Scientist: The target is the AgmX/PglI C-terminal domain-containing protein from Archangium.
Target sequence: VPPAAEPPSSIEEGEEPMPELPPGTWDPEEVRVALRAVQPLVRECLVDAALRHPGAQTVRLRFTLEARGERGGFQRPEVVESTLQDPFVLACLLDAFADTQFSAPPGKAPLTLTHPFHFRPRKDGGP
Starting nanobody: QVQLQESGGGLVQAGGSLRLSCAASGGTSSIKFMAWFRQAPGKAREFAAGIVISSGIIDYEDSVKGRFTISRDNAKNTMYLQMNSLKPEDTAVYYCAADTDGNYLGVYEPSRYDYWGKGTQVTVSS
Each effect given here comes from how a structure prediction model scores the interface, and the structures are computed too; nothing is measured.

Scientist: Counting residues straight along each chain, step one is Y104E + L105K + Y108K, all in the binder's CDR3. What do the old residues touch, and what follows?

Colleague: Binder Tyr104 lies against the target's Ala91, Cys92 and Asp95, with a hydrogen bond to Asp95. Leu105 rests on target Asp48, and Tyr108 covers target Phe88. Together, the three replacements are expected to hurt badly, so the start remains the reference. The model finds no placement it trusts, leaving no new contacts to read. A likely reason is that two aromatic rings give way to charged chains, one of them a glutamate near acidic Asp95.

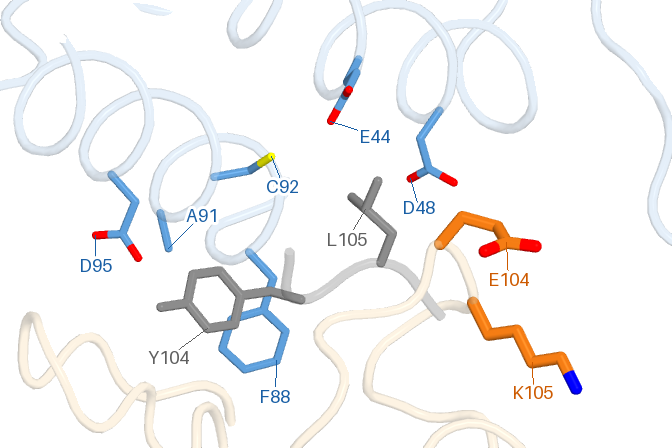
Y104E + L105K laid onto the earlier design's pose, with old side chains gray, new ones orange, and the target's Glu44, Asp48, Phe88, Ala91, Cys92 and Asp95 blue. Dashes in these pictures mark polar contacts in a single prediction; the text counts only contacts that most of the models share.

Scientist: Step two is F33I + L105R, one replacement in CDR1 and one in CDR3.

Colleague: In the reference, binder Phe33 sits on target Phe88, and Leu105 on target Asp48. This pair is expected to hurt, though less severely than step one, and the reference stands. The pose is again uncertain. Isoleucine lacks the ring that Phe33 offers Phe88, which may matter, but the two replacements aren't separated.

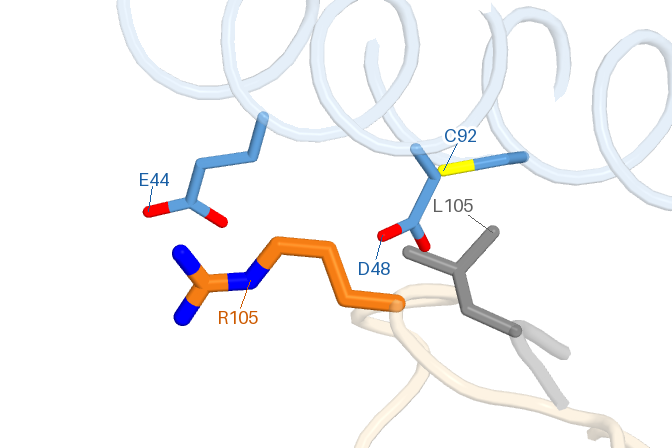
Close-up of L105R with target residues Glu44, Asp48 and Cys92.

Scientist: Step three is L105E + Y108L, both in CDR3.

Colleague: These are the same two contacts as before: Leu105 on target Asp48, Tyr108 on target Phe88. The outcome is a large loss; the pair is expected to hurt badly, and the reference doesn't change. No reliable pose emerges. Glu105 would bring negative charge towards Asp48, a plausible source of repulsion, while Leu108 gives up an aromatic ring.

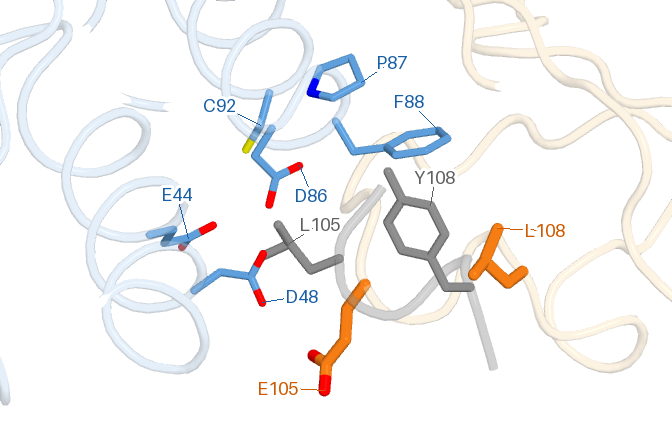
Close-up of L105E + Y108L with target residues Glu44, Asp48, Asp86, Pro87, Phe88 and Cys92.

Scientist: Step four is N103S + L105R + E109D, again all CDR3.

Colleague: Binder Asn103 only grazes target Cys92, Leu105 rests on Asp48, and Glu109 has no lasting contact with the target. The trio is expected to hurt badly, so the reference is kept. With no trusted pose, the contacts don't explain it, and nothing here says which replacement is responsible.

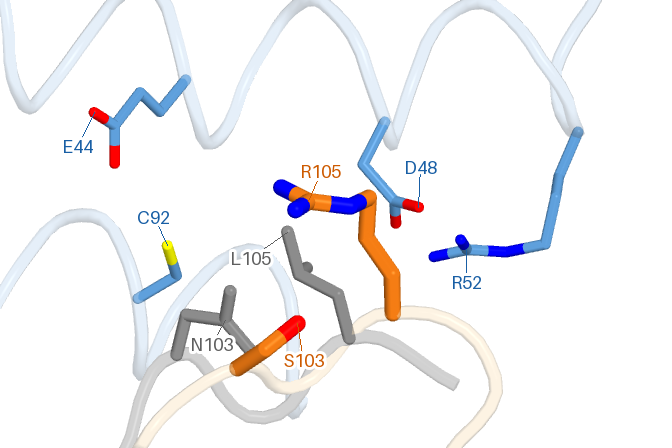
L105R + N103S laid onto the earlier design's pose, with target residues Glu44, Asp48, Arg52 and Cys92.

Scientist: Step five is F33I + I58T + L105R, so CDR1, CDR2 and CDR3 each change once.

Colleague: Phe33 sits on target Phe88, Leu105 on target Asp48, and Ile58 in CDR2 makes only slight contact with target Pro87 and Phe88. The combination is expected to hurt, to a plain rather than a large degree, and isn't adopted. The placement is uncertain once more. As in step two, losing the Phe33 ring is a possible reason, not an isolated one.

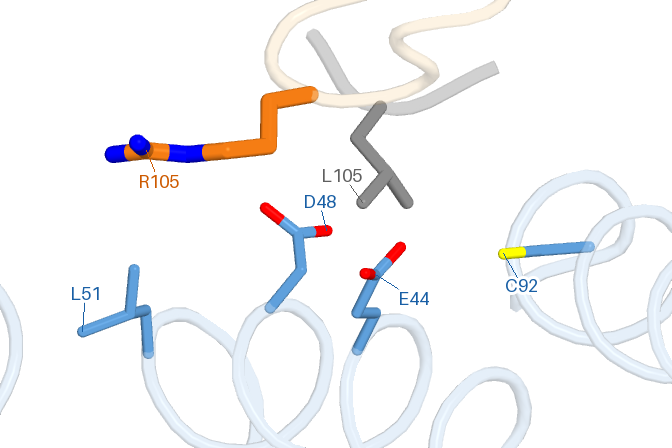
L105R laid onto the earlier design's pose, with target residues Glu44, Asp48, Leu51 and Cys92.

Scientist: Step six is N103S + L105R, both in CDR3.

Colleague: The old contacts are Asn103's light touch on target Cys92 and Leu105's on Asp48. This pair is expected to help greatly, and both replacements enter the reference. Arg105 now reaches the target's Leu41, Glu44 and Cys92, with salt bridges to Glu44 and target Asp99; Ser103 has no steady contact. Elsewhere, binder Asp59 gains a salt bridge to target Arg52 and a hydrogen bond to the backbone of Phe88, while Phe33 leaves Phe88. Arginine's positive charge probably suits this acidic patch, though its partner may contribute. Step four differed only by E109D, so in this setting that replacement is the harmful one.

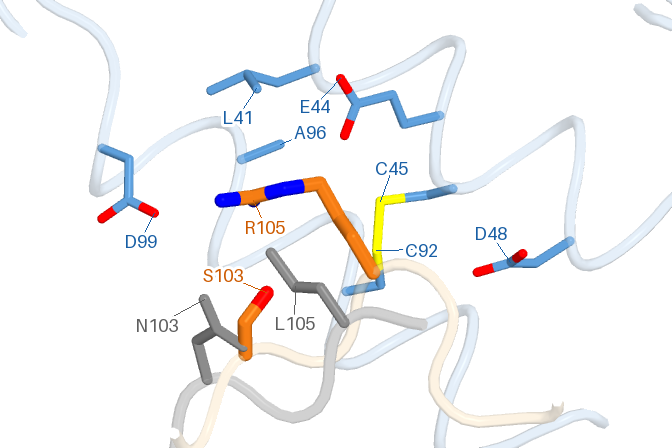
L105R + N103S, with the old binder laid onto the new pose and target residues Leu41, Glu44, Cys45, Asp48, Cys92, Ala96 and Asp99.

Scientist: Step seven is I58T + E109D, in CDR2 and CDR3.

Colleague: In the new reference, Ile58 still makes slight contact with target Pro87 and Phe88, and Glu109 now lightly meets target Leu51. The pair is expected to hurt badly and is dropped. No dependable pose remains. Aspartate keeps the charge but is shorter, so it may not reach as Glu109 does; that fits step four, though I58T isn't excluded here.

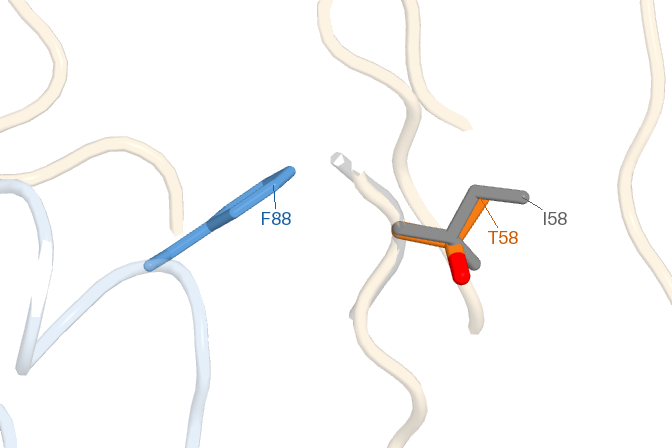
I58T laid onto the earlier design's pose, with target residue Phe88.

Scientist: Step eight is G102Y + Y108E, both in CDR3.

Colleague: Gly102 has no steady contact. Tyr108 has become a broad one, touching the target's Asp48, Arg52, Phe88 and Val89. The double replacement is expected to hurt badly, leaving the reference as it was. The model can't place it with confidence. Swapping a large ring for a charged chain probably sacrifices cover over Phe88 and Val89, but the new Tyr102 could also be at fault.

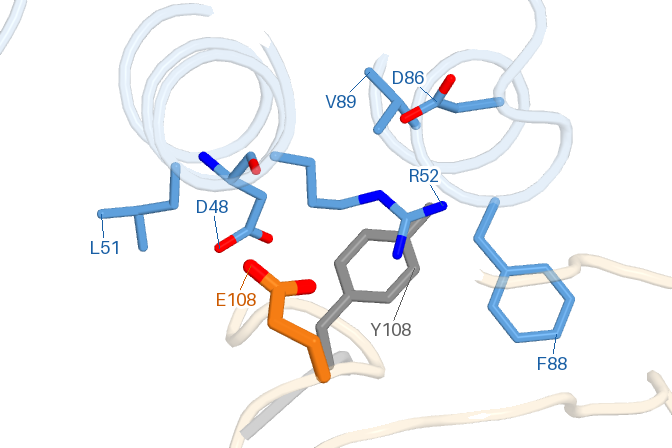
Y108E laid onto the earlier design's pose, with target residues Asp48, Leu51, Arg52, Asp86, Phe88 and Val89.

Scientist: Step nine is V52F + Y104V, in CDR2 and CDR3.

Colleague: Binder Val52 rests on target Phe88, and Tyr104 spans target Phe88, Ala91, Cys92 and Asp95. Here too the replacements are expected to hurt badly, and neither is carried forward. The pose is lost. Val104 is probably too small to cover the surface that tyrosine spans, although the bulkier Phe52 may share the blame.

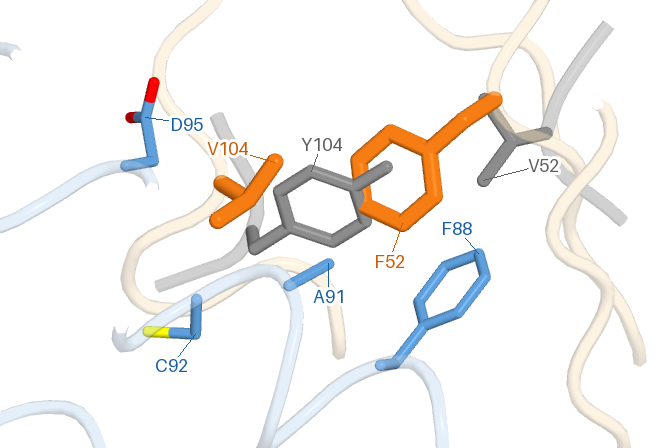
Close-up of Y104V + V52F with target residues Phe88, Ala91, Cys92 and Asp95.

Scientist: Step ten is D59E + V107W, in CDR2 and CDR3.

Colleague: Asp59 does a lot: it forms a salt bridge with target Arg52, touches Pro87 and Phe88, and hydrogen-bonds to the backbone of Phe88. Val107 sits on Phe88. This pair is expected to hurt badly, so the reference holds. No credible pose is left to inspect. Both new side chains are larger, and the extra bulk may not fit around Phe88.

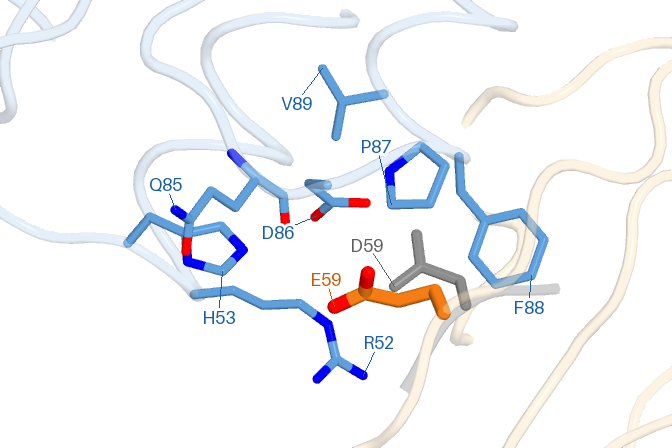
Close-up of D59E with target residues Arg52, His53, Gln85, Asp86, Pro87, Phe88 and Val89.

Scientist: Step eleven is I58T + D99R + V107L, one replacement in CDR2 and two in CDR3.

Colleague: Ile58 has its slight contact with target Pro87 and Phe88, the binder's own Asp99 has no steady one, and Val107 sits on target Phe88. The set is expected to help, and all three join the reference. The direct contacts hardly move: Thr58 and Leu107 touch what their predecessors did, and Arg99 touches nothing steadily. Two like-charge approaches even appear, binder Asp59 near target Asp86 and binder Lys65 near target Arg52. Leucine's extra nonpolar surface on Phe88 is a possible reason, but the contacts don't settle it.

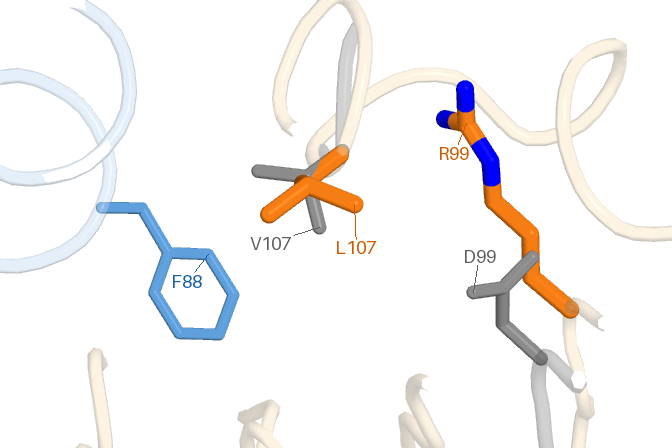
Close-up of V107L + D99R with target residue Phe88.

Scientist: Step twelve is Y104M + R105A, neighbours in CDR3.

Colleague: Tyr104 covers target Ala91, Cys92 and Asp95. Arg105 touches Leu41, Glu44 and Cys92, with salt bridges to the target's Glu44, Asp95 and Asp99. The pair is expected to help, and both replacements are adopted. Met104 covers the same three residues as the tyrosine, Ala105 keeps only Glu44, and Glu109 now rests on target Leu51. The gain comes despite the lost salt bridges, which the contacts don't explain. Methionine's long, nonpolar chain may simply suit Ala91 and Cys92.

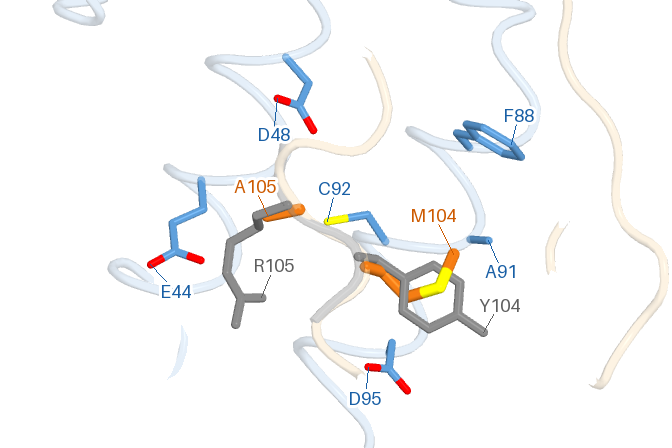
R105A + Y104M, with the old binder laid onto the new pose and target residues Glu44, Asp48, Phe88, Ala91, Cys92 and Asp95.

Scientist: Step thirteen is L107Q + Y108D + S111I, all in CDR3.

Colleague: Leu107 sits on target Phe88; Tyr108 covers Asp48, Arg52, Phe88 and Val89; Ser111 has no steady contact. The trio is expected to hurt badly, and the reference stays put. Its pose can't be trusted. Two polar side chains replacing nonpolar and aromatic surface at Phe88 is the likeliest reason, with the share of each unknown.

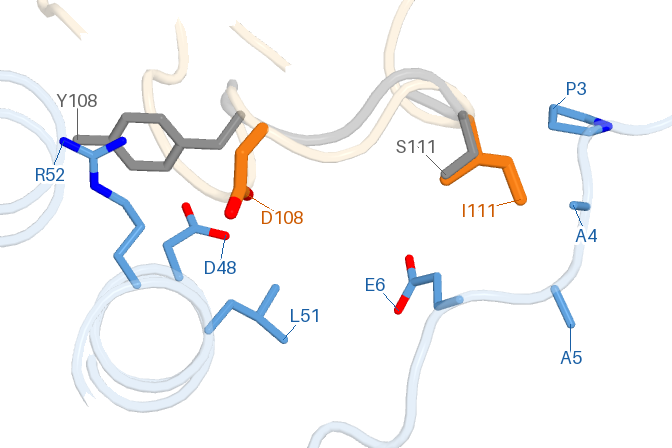
Y108D + S111I laid onto the earlier design's pose, with target residues Pro3, Ala4, Ala5, Glu6, Asp48, Leu51 and Arg52.

Scientist: Step fourteen is I57M + R112K, in CDR2 and CDR3.

Colleague: Ile57 lies on target Pro87 and Phe88, and Arg112 has no steady contact. This pair is expected neither to help nor to hurt noticeably, so the reference is retained. Met57 adds Ala91 to its contacts, and Lys112 still touches nothing steadily. Met104 gains Phe88 but leaves Asp95. Both replacements preserve chemical character, nonpolar for nonpolar and positive for positive, which probably accounts for the small effect.

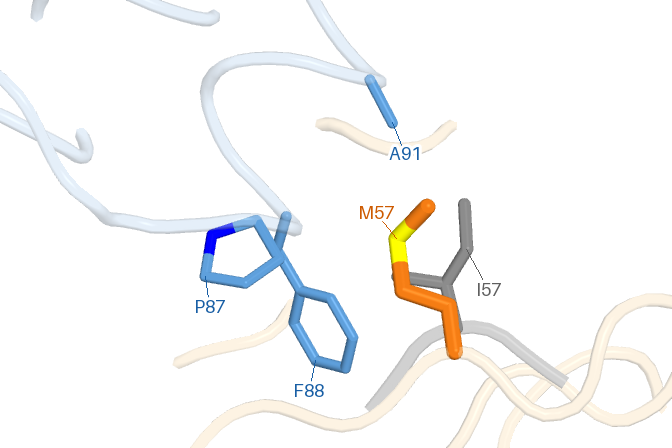
Close-up of I57M with target residues Pro87, Phe88 and Ala91.

Scientist: Step fifteen is M104Y + Y108L + E109D, all in CDR3.

Colleague: Met104 covers target Ala91, Cys92 and Asp95, Tyr108 spans Asp48, Arg52, Phe88 and Val89, and Glu109 rests on Leu51. Together they are expected to hurt badly, and the reference survives. This time the contacts are readable. Tyr104 keeps Met104's three partners, but Leu108 holds only Arg52 and Phe88, and Asp109 loses Leu51. Asp59 also loses its salt bridge and hydrogen bond, and Val52 its contact with Phe88. Phe33 returns to Phe88, and Ser103 hydrogen-bonds to Glu44. The smaller Leu108 and shorter Asp109 probably give up too much surface.

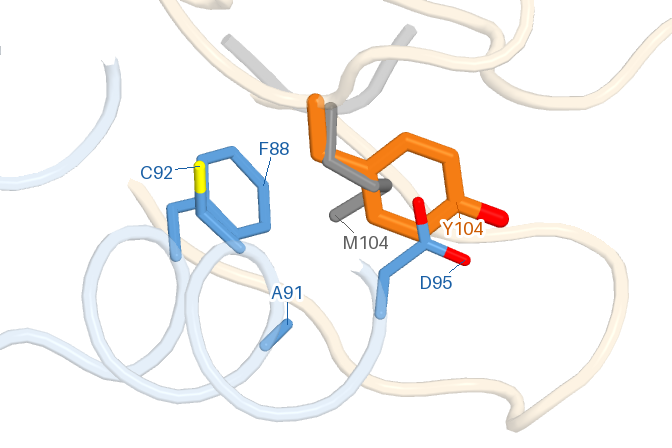
Close-up of M104Y with target residues Phe88, Ala91, Cys92 and Asp95.

Scientist: Which design is the overall best, and how does it differ from the start?

Colleague: It is the reference set at step twelve, which carries I58T + D99R + N103S + Y104M + L105A + V107L and is predicted to be far better than the start.
Best design: QVQLQESGGGLVQAGGSLRLSCAASGGTSSIKFMAWFRQAPGKAREFAAGIVISSGITDYEDSVKGRFTISRDNAKNTMYLQMNSLKPEDTAVYYCAARTDGSMAGLYEPSRYDYWGKGTQVTVSS

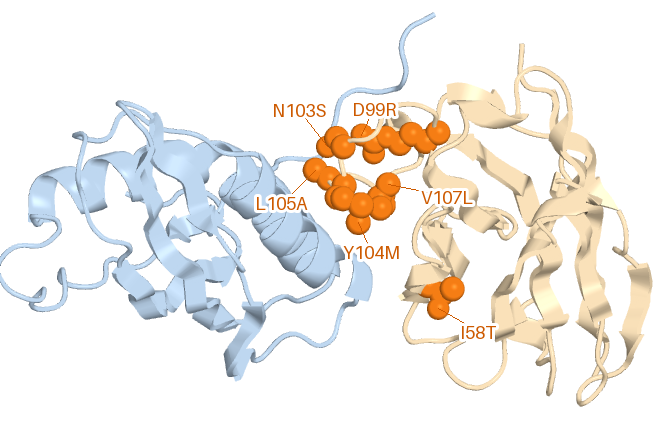
The whole final complex, target pale blue and binder pale orange, with the side chains that differ from the start as orange spheres.

Scientist: What does this target want from a binder?

Colleague: The predictions favor a nonpolar, partly aromatic surface around target Phe88, built from binder Phe47, Val52, Ile57, Leu107 and Tyr108. Position 108 looks best as tyrosine: lysine, leucine, glutamate and aspartate all appear in steps expected to hurt badly, though never alone. Position 107 accepts valine or leucine, while glutamine and tryptophan appear only in harmful combinations. At 57, isoleucine and methionine seem equivalent.

Position 104 needs a side chain long enough to cover Ala91 and Cys92. Methionine is in the best design and tyrosine served earlier ones; valine and glutamate came in failing sets. At 105, alanine works beside Met104, and arginine worked with Ser103; glutamate, near the target's acidic Glu44 and Asp48, is best avoided.

Asp59 is worth keeping for its salt bridge to Arg52 and its hydrogen bond to the backbone of Phe88. So is Glu109: shortening it to aspartate is the one harmful replacement a direct comparison isolates, and it recurs in other failing steps. Replacing Phe33 is also risky on this evidence, even though the best design no longer rests it on Phe88.